The target, a FAD-binding FR-type domain-containing protein from Burkholderia territorii: MHARYEFIVRAWEALGPHIRRARLQPVGAAWPAFAAGQYLKVRGEDGRAACFSIASAPGSDTIELHIEAQAGSMTAPLLAQRHRDGLPIAVEMPFGACTLSGTRGPVLFVAGHSGFAQAKSLLDQLCIDAHASSAALLWSADADYEHANADALRRYTERLDFRYRSIRPDAPPEARSAALSEVLRQFQRDTPTGTVVVSGSRELTQAVLRHGLTVKSDMLPG

The starting design, an 87-residue minibinder: NDDDEEFFKELLEFMEEFFEEYFKKFKEVVKSGGDEETREELIDYIEDQISDGFDLYMSQNDLDSEDLENLFKSYARLILARIKAVL

Computed backbone of the complex, before any changes:
């Protein structure tokens, strides 16, 4: 069940040339409930919803979003304006079933660029749960975006049994496909009952599904 | 055009995958004799899931297309007809 809330954009920060981090706080005293891995909707002036993964775990002192700000985007300018002017934004939340519910054993996160936001929420939650969890991340990220999240990656290495691999989004398609296959086969060998969480396009989700692993993704019916 | 045709096909496949999963549950409720309130709640749930899927697909692909919006509206009418056919 979702509801409408108002938030203040407390911070608006660059994570790379075309990606921003927004840090949101509720106008009221109560924080809206959500589970790690869920997303929210921001409605633009044209009434169209833009969906953003919540890049922080429940219980954090902020709701963090990662927002691709390519040319023609209506949401990035809106959030920048509301931040500058100190005006609230309207948000609908929570949405999505791609959470850790019912997930046992090691988790492999496969994230396409800003899909890292969803993976970050889930990894942050694993750190909070205080179990010696095993996790791996394959992230398709440009160097600036990876660097902007170096503190989070370091935290996962310190708090979890964590393996990390990145690949550039502009690498040749064959190299990207080979890296995905290699990581998936290794995971399948090491943890045959593990779960793969895919945070990315339907195309990426389908590519992972073809390997016969247990998959969670917002691009699958849940 | 050709690019639009590819998105049309992908969006239809995506929405149909979602609908078919929830439609199975709806048919079970109808067969079991579920009351009118339960049936209406499940129809609303199905419509919400398909609408949310559409929003997610459009947002993920950074799409702003009147043609794809019209495709979604046509599909929404189709799923209502398929639901009514079971009642």
């Amino acid at each position: 069940m979702h509801a409408r809330y108002e938030f203040i954009v407390r911070a608006w920060e660059a994570l790379g040339p075309h990606i921003r981090r927004a840090r949101l706080q509720p106008v009221g005293a109560a924080w809206p409930a959500f589970a790690a891995g869920q997303y929210l909707k921001v409605r633009g002036e044209d009434g169209r919803a833009a969906c953003f993964s919540i890049a922080s775990a429940p219980g954090s002192d902020t709701i963090e979003l990662h927002i691709e700000a390519q040319a023609g985007s209506m949401t990035a300018p809106l959030l920048a304006q509301r931040h500058r002017d100190g005006l609230p934004i309207a948000v609908e939340m929570p949405f999505g079933a791609c959470t850790l519910s019912g997930t046992r054993g090691p988790v492999l996160f496969v994230a396409g660029h800003s899909g890292f936001a969803q993976a970050k929420s889930l990894l942050d939650q694993l750190c909070i749960d205080a179990h010696a969890s095993s996790a791996a991340l394959l992230w398709s990220a440009d160097a600036d975006y990876e660097h902007a999240n170096a503190d989070a990656l370091r935290r996962y290495t310190e708090r979890l049994d964590f393996r990390y691999r990145s690949i550039r989004p502009d690498a040749p398609p064959e190299a990207r496909s080979a890296a995905l296959s290699e990581v998936l086969r290794q995971f399948q060998r090491d943890t045959p009952t593990g779960t793969v969480v895919v945070s990315g396009s339907r195309e990426l989700t389908q590519a992972v599904l073809r390997h016969g692993l247990t998959v969670k993704s917002d691009m699958l019916p849940g | 055009n050709d690019d639009d045709e590819e998105f049309f096909k992908e969006l239809l496949e995506f929405m149909e995958e979602f609908f078919e999963e929830y439609f199975k549950k709806f048919k079970e409720v109808v067969k079991s004799g579920g009351d009118e309130e339960t049936r209406e709640e499940l129809i609303d749930y199905i419509e919400d899931q398909i609408s949310d899927g559409f929003d997610l697909y459009m947002s993920q692909n950074d799409l702003d297309s009147e043609d794809l919006e019209n495709l979604f509206k046509s599909y929404a009418r189709l799923i209502l007809a398929r639901i009514k056919a079971v009642l």

The target site combines strand residues (Y39, K41, R43, R48, A49 to C51 and F95), a helix bearing R202, and a loop running from D218 to G222. The binder's first helix meets R202 and that loop, while its second lies mainly against the strands. All structures and binding changes described here are a computer model's predictions, and none has been measured. Each round is compared with the parent, the best design up to that point.

The first round, S59→T, is predicted to diminish binding. On the binder's second helix, S59 rests against target A50 and C51 and hydrogen-bonds to the C51 backbone. Threonine keeps these contacts, so they do not explain the loss. Its extra methyl may fit poorly, or its branched side chain may strain the helix.

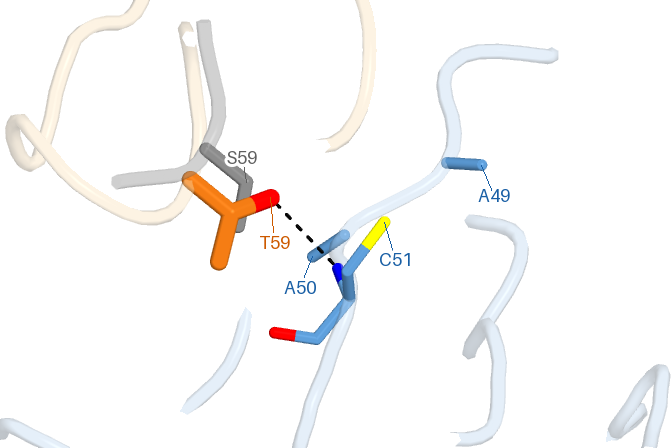
S59→T beside target A49, A50 and C51, with the old side chain in gray, the new one in orange and target residues in blue. Dashes in these pictures mark polar contacts in a single prediction; some don't hold up in repeat predictions, and the text doesn't count them.

With E10→L, predicted binding is greatly reduced. Binder E10, on the first helix, only grazes target R202, yet the leucine variant has no reliable docked structure. An acid near that arginine may matter more than so light a contact suggests.

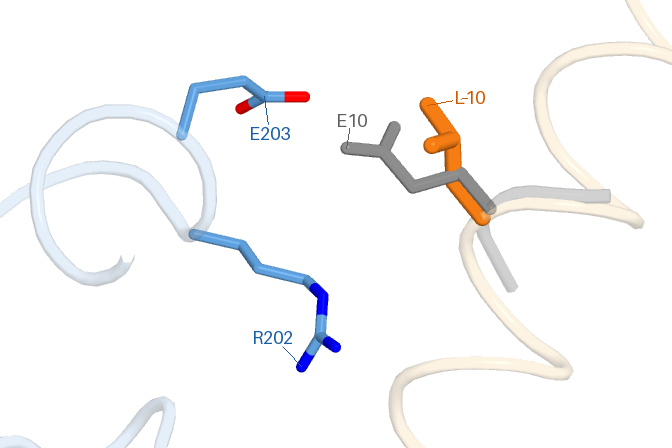
E10→L with target R202 and E203.

S59→G is predicted to diminish binding sharply, and the model cannot place this binder with confidence. Glycine removes the hydroxyl that can bond to the target's C51 backbone and also tends to loosen a helix. Together with the threonine result, this suggests a close fit around serine.

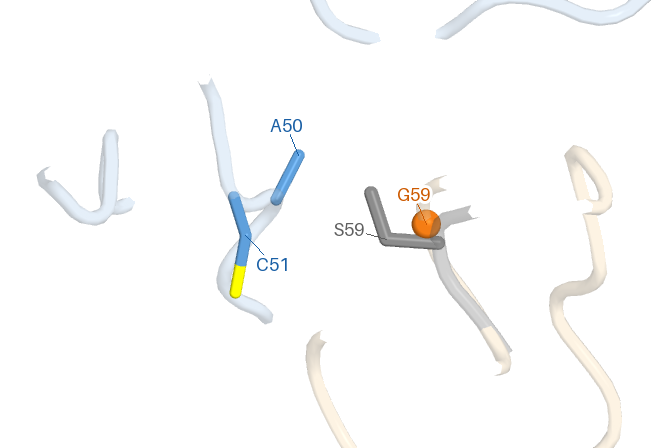
S59→G with target A50 and C51.

For Y22→E, predicted binding is much reduced. In the parent, this first-helix tyrosine hydrogen-bonds to the backbone of target G222, while the variant's placement is uncertain. Glutamate is shorter, lacks the ring and normally cannot donate a hydrogen bond, any of which could account for the loss.

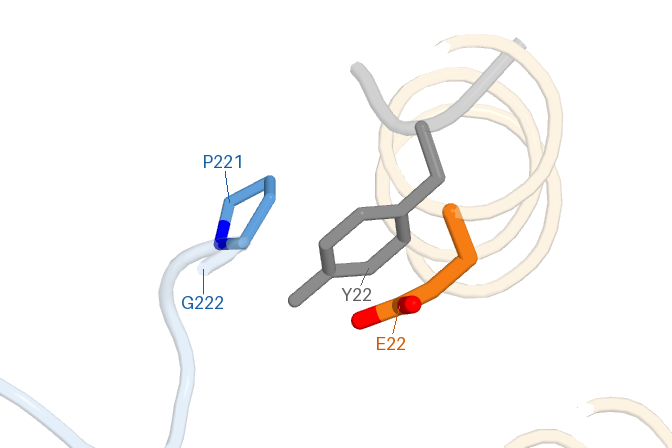
Y22→E with target P221 and G222.

D52→N is predicted to diminish binding heavily, leaving no trustworthy model of the complex. Binder D52, on the second helix, forms a salt bridge with target K41 and lies against F95. Asparagine has nearly the same shape without the charge, so this parent appears to depend on that charge.

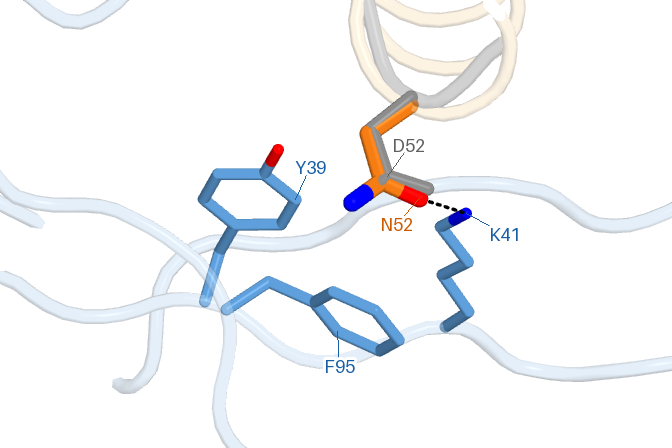
D52→N with target Y39, K41 and F95.

D48→E is predicted to boost binding. Neither side chain at this second-helix position keeps a lasting contact with the target, so the interface offers no direct explanation. Glutamate generally suits helices better than aspartate and may steady this one. The variant becomes the parent.

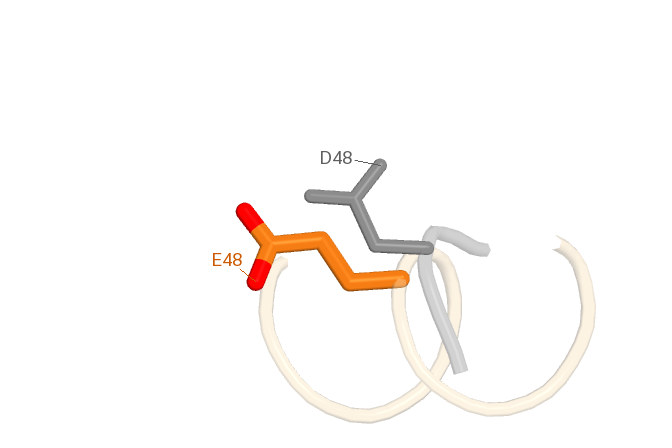
D48→E on the binder, with no target residue near enough to show.

Under D52→N + Q60→E, predicted binding is greatly reduced and no dependable arrangement emerges. In the parent, D52 pairs with target K41, and Q60, further along the second helix, touches target M219 and hydrogen-bonds to the G200 backbone. The mutations remove one negative charge and add another near target D218. Since D52→N alone did badly earlier, the loss cannot be pinned on E60.

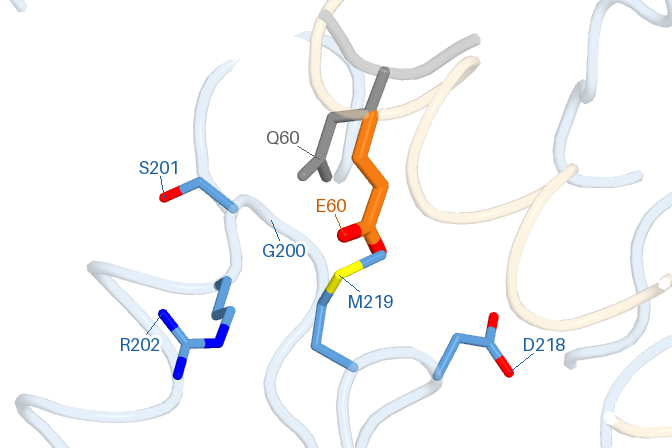
Q60→E, with the variant overlaid on the earlier design's pose, near target G200, S201, R202, D218 and M219.

Predicted binding is improved by E10→D + L56→F. Where binder E10 only brushed target R202 and E203, D10 settles against R202 in a salt bridge. On the second helix, F56 meets the same target residues as the parent's leucine (Y39, C51, D218 and M219), and its larger ring may fill that space more fully. Either mutation or both could supply the gain, and both are carried forward.

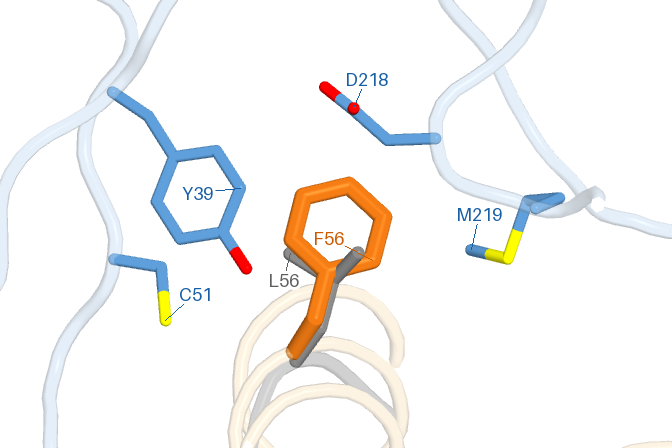
L56→F among target Y39, C51, D218 and M219.

E21→T is predicted to boost binding and joins the parent. Both side chains at this first-helix position lie against target P221, so the contacts do not show why. A compact, uncharged threonine may be a better neighbor for the nonpolar proline ring than glutamate.

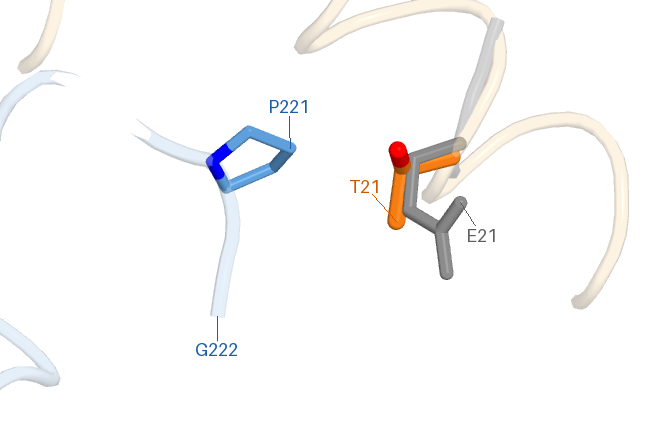
E21→T with target P221 and G222.

When D52→N is made on this parent, predicted binding is essentially unchanged. Binder N52 still touches target F95 and replaces the salt bridge to K41 with a hydrogen bond. The same mutation was very costly in the starting design, so the mutations gained since may make the interface less reliant on this charge. The parent keeps D52.

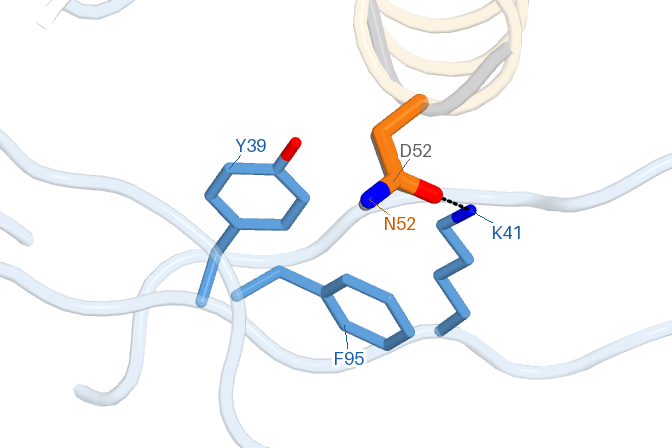
D52→N in the updated parent, with target Y39, K41 and F95.

Q60→K is predicted to diminish binding. In this parent, Q60 simply rests on target M219. Lysine keeps that contact and adds a hydrogen bond to the target's C51 backbone, so an extra bond does not guarantee a gain. The cost may lie in partly burying a positive charge against a site already rich in basic residues.

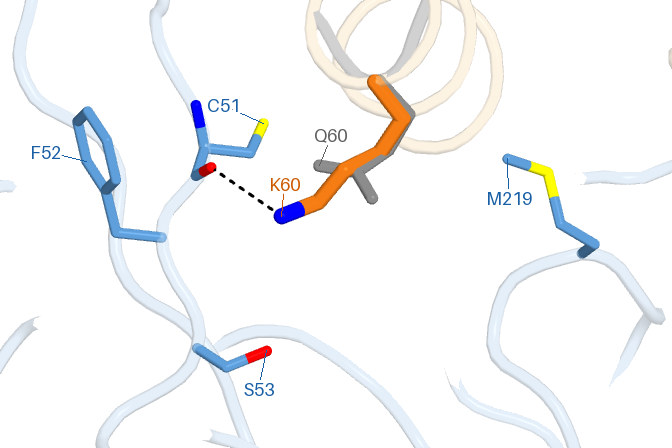
Q60→K with target C51, F52, S53 and M219.

With F14→D, predicted binding is reduced by a wide margin, and the binder has no well-defined position on the target. F14, on the first helix, presses against target R202 and M219. Although aspartate could in principle pair with the arginine, this spot seems to need the ring's broad nonpolar surface.

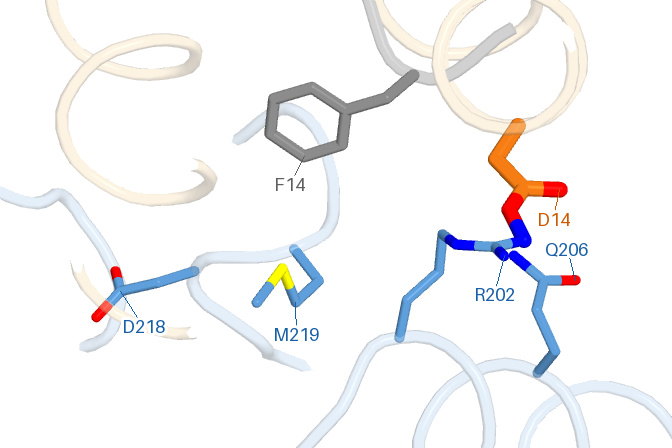
F14→D with target R202, Q206, D218 and M219.

R39→K leaves predicted binding about the same. This second-helix position of the binder has no persistent target contact with either side chain, and the swap preserves its charge. The parent keeps arginine.

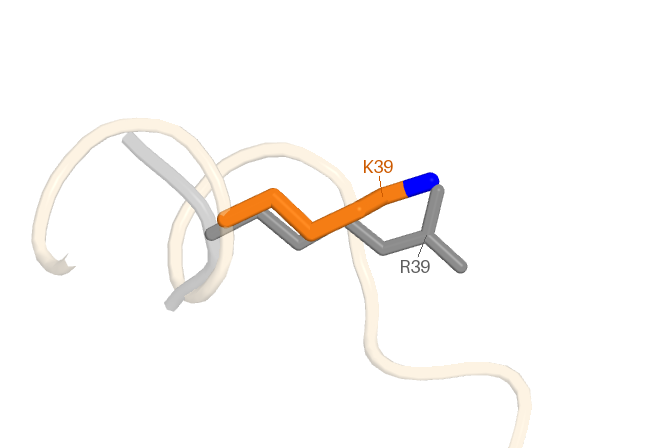
R39→K on the binder, with no target residue within drawing range.

Predicted binding holds roughly level with D64→N. Binder D64, in a loop, lies against target R48 and forms a salt bridge with it. Asparagine stays in contact through a hydrogen bond, which seems to be enough here. The mutation is not carried forward.

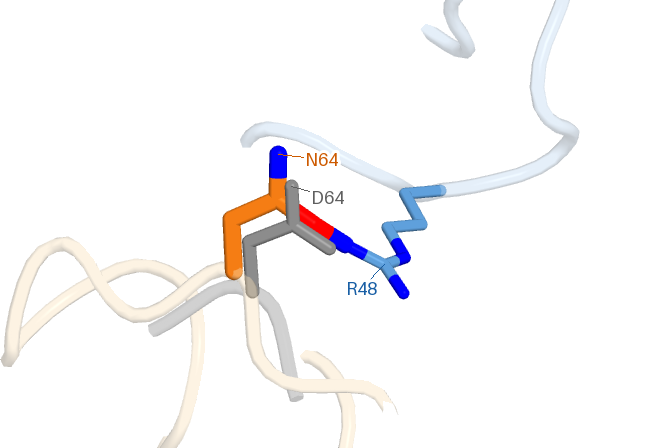
D64→N with target R48.

D10→W + Y57→I is predicted to diminish binding severely, with no convincing complex. The parent's D10 forms a salt bridge with target R202, which Y57 on the second helix only skims. Losing the acid would fit the earlier result with leucine at position 10, but tryptophan's bulk or disturbed packing around binder position 57 could also be responsible.

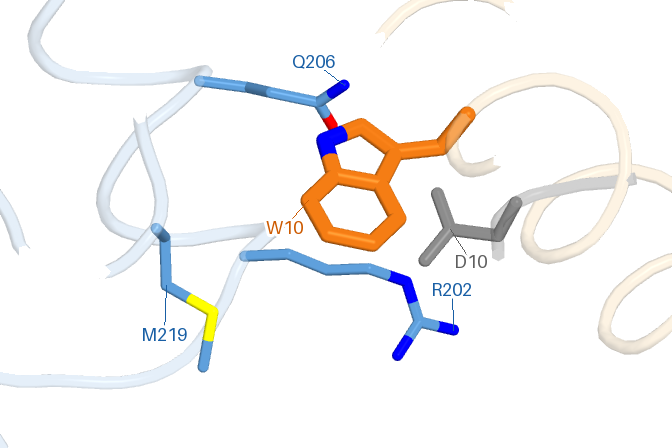
D10→W with target R202, Q206 and M219.

The best design overall carries E10→D + E21→T + D48→E + L56→F. Its predicted binding is greatly improved over the start, and its interface is modelled with confidence.

Its sequence: NDDDEEFFKDLLEFMEEFFETYFKKFKEVVKSGGDEETREELIDYIEEQISDGFDFYMSQNDLDSEDLENLFKSYARLILARIKAVL

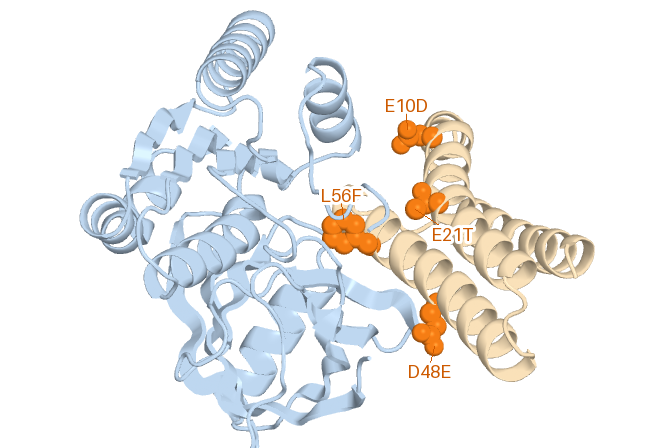
The whole final complex, with the target in pale blue, the binder in pale orange and side chains that differ from the start as orange spheres.

Against this target, the predictions favor a nonpolar center bordered by acids. Binder F14, F18 and F56 surround target M219, while T21 and Y22 meet P221 and Y22 also bonds to the G222 backbone. Position 21 does better with threonine than with glutamate, and position 59 favors serine against the target's C51 backbone. Around this center, binder D10 and E17 pair with target R202, D52 with K41, D55 with K41 and R43, and D64 with R48. Of these interface residues, E17, F18 and D55 are never varied, and D10 and F56 are only introduced together. Asparagine is tolerated at 64, and at 52 only in the improved parent. Away from the contacts, glutamate is favored over aspartate at binder position 48.

The predictions argue against replacing the aromatics at 14 or 22 with acids, putting a large hydrophobic residue at 10, using glycine or threonine at 59, and placing lysine at 60.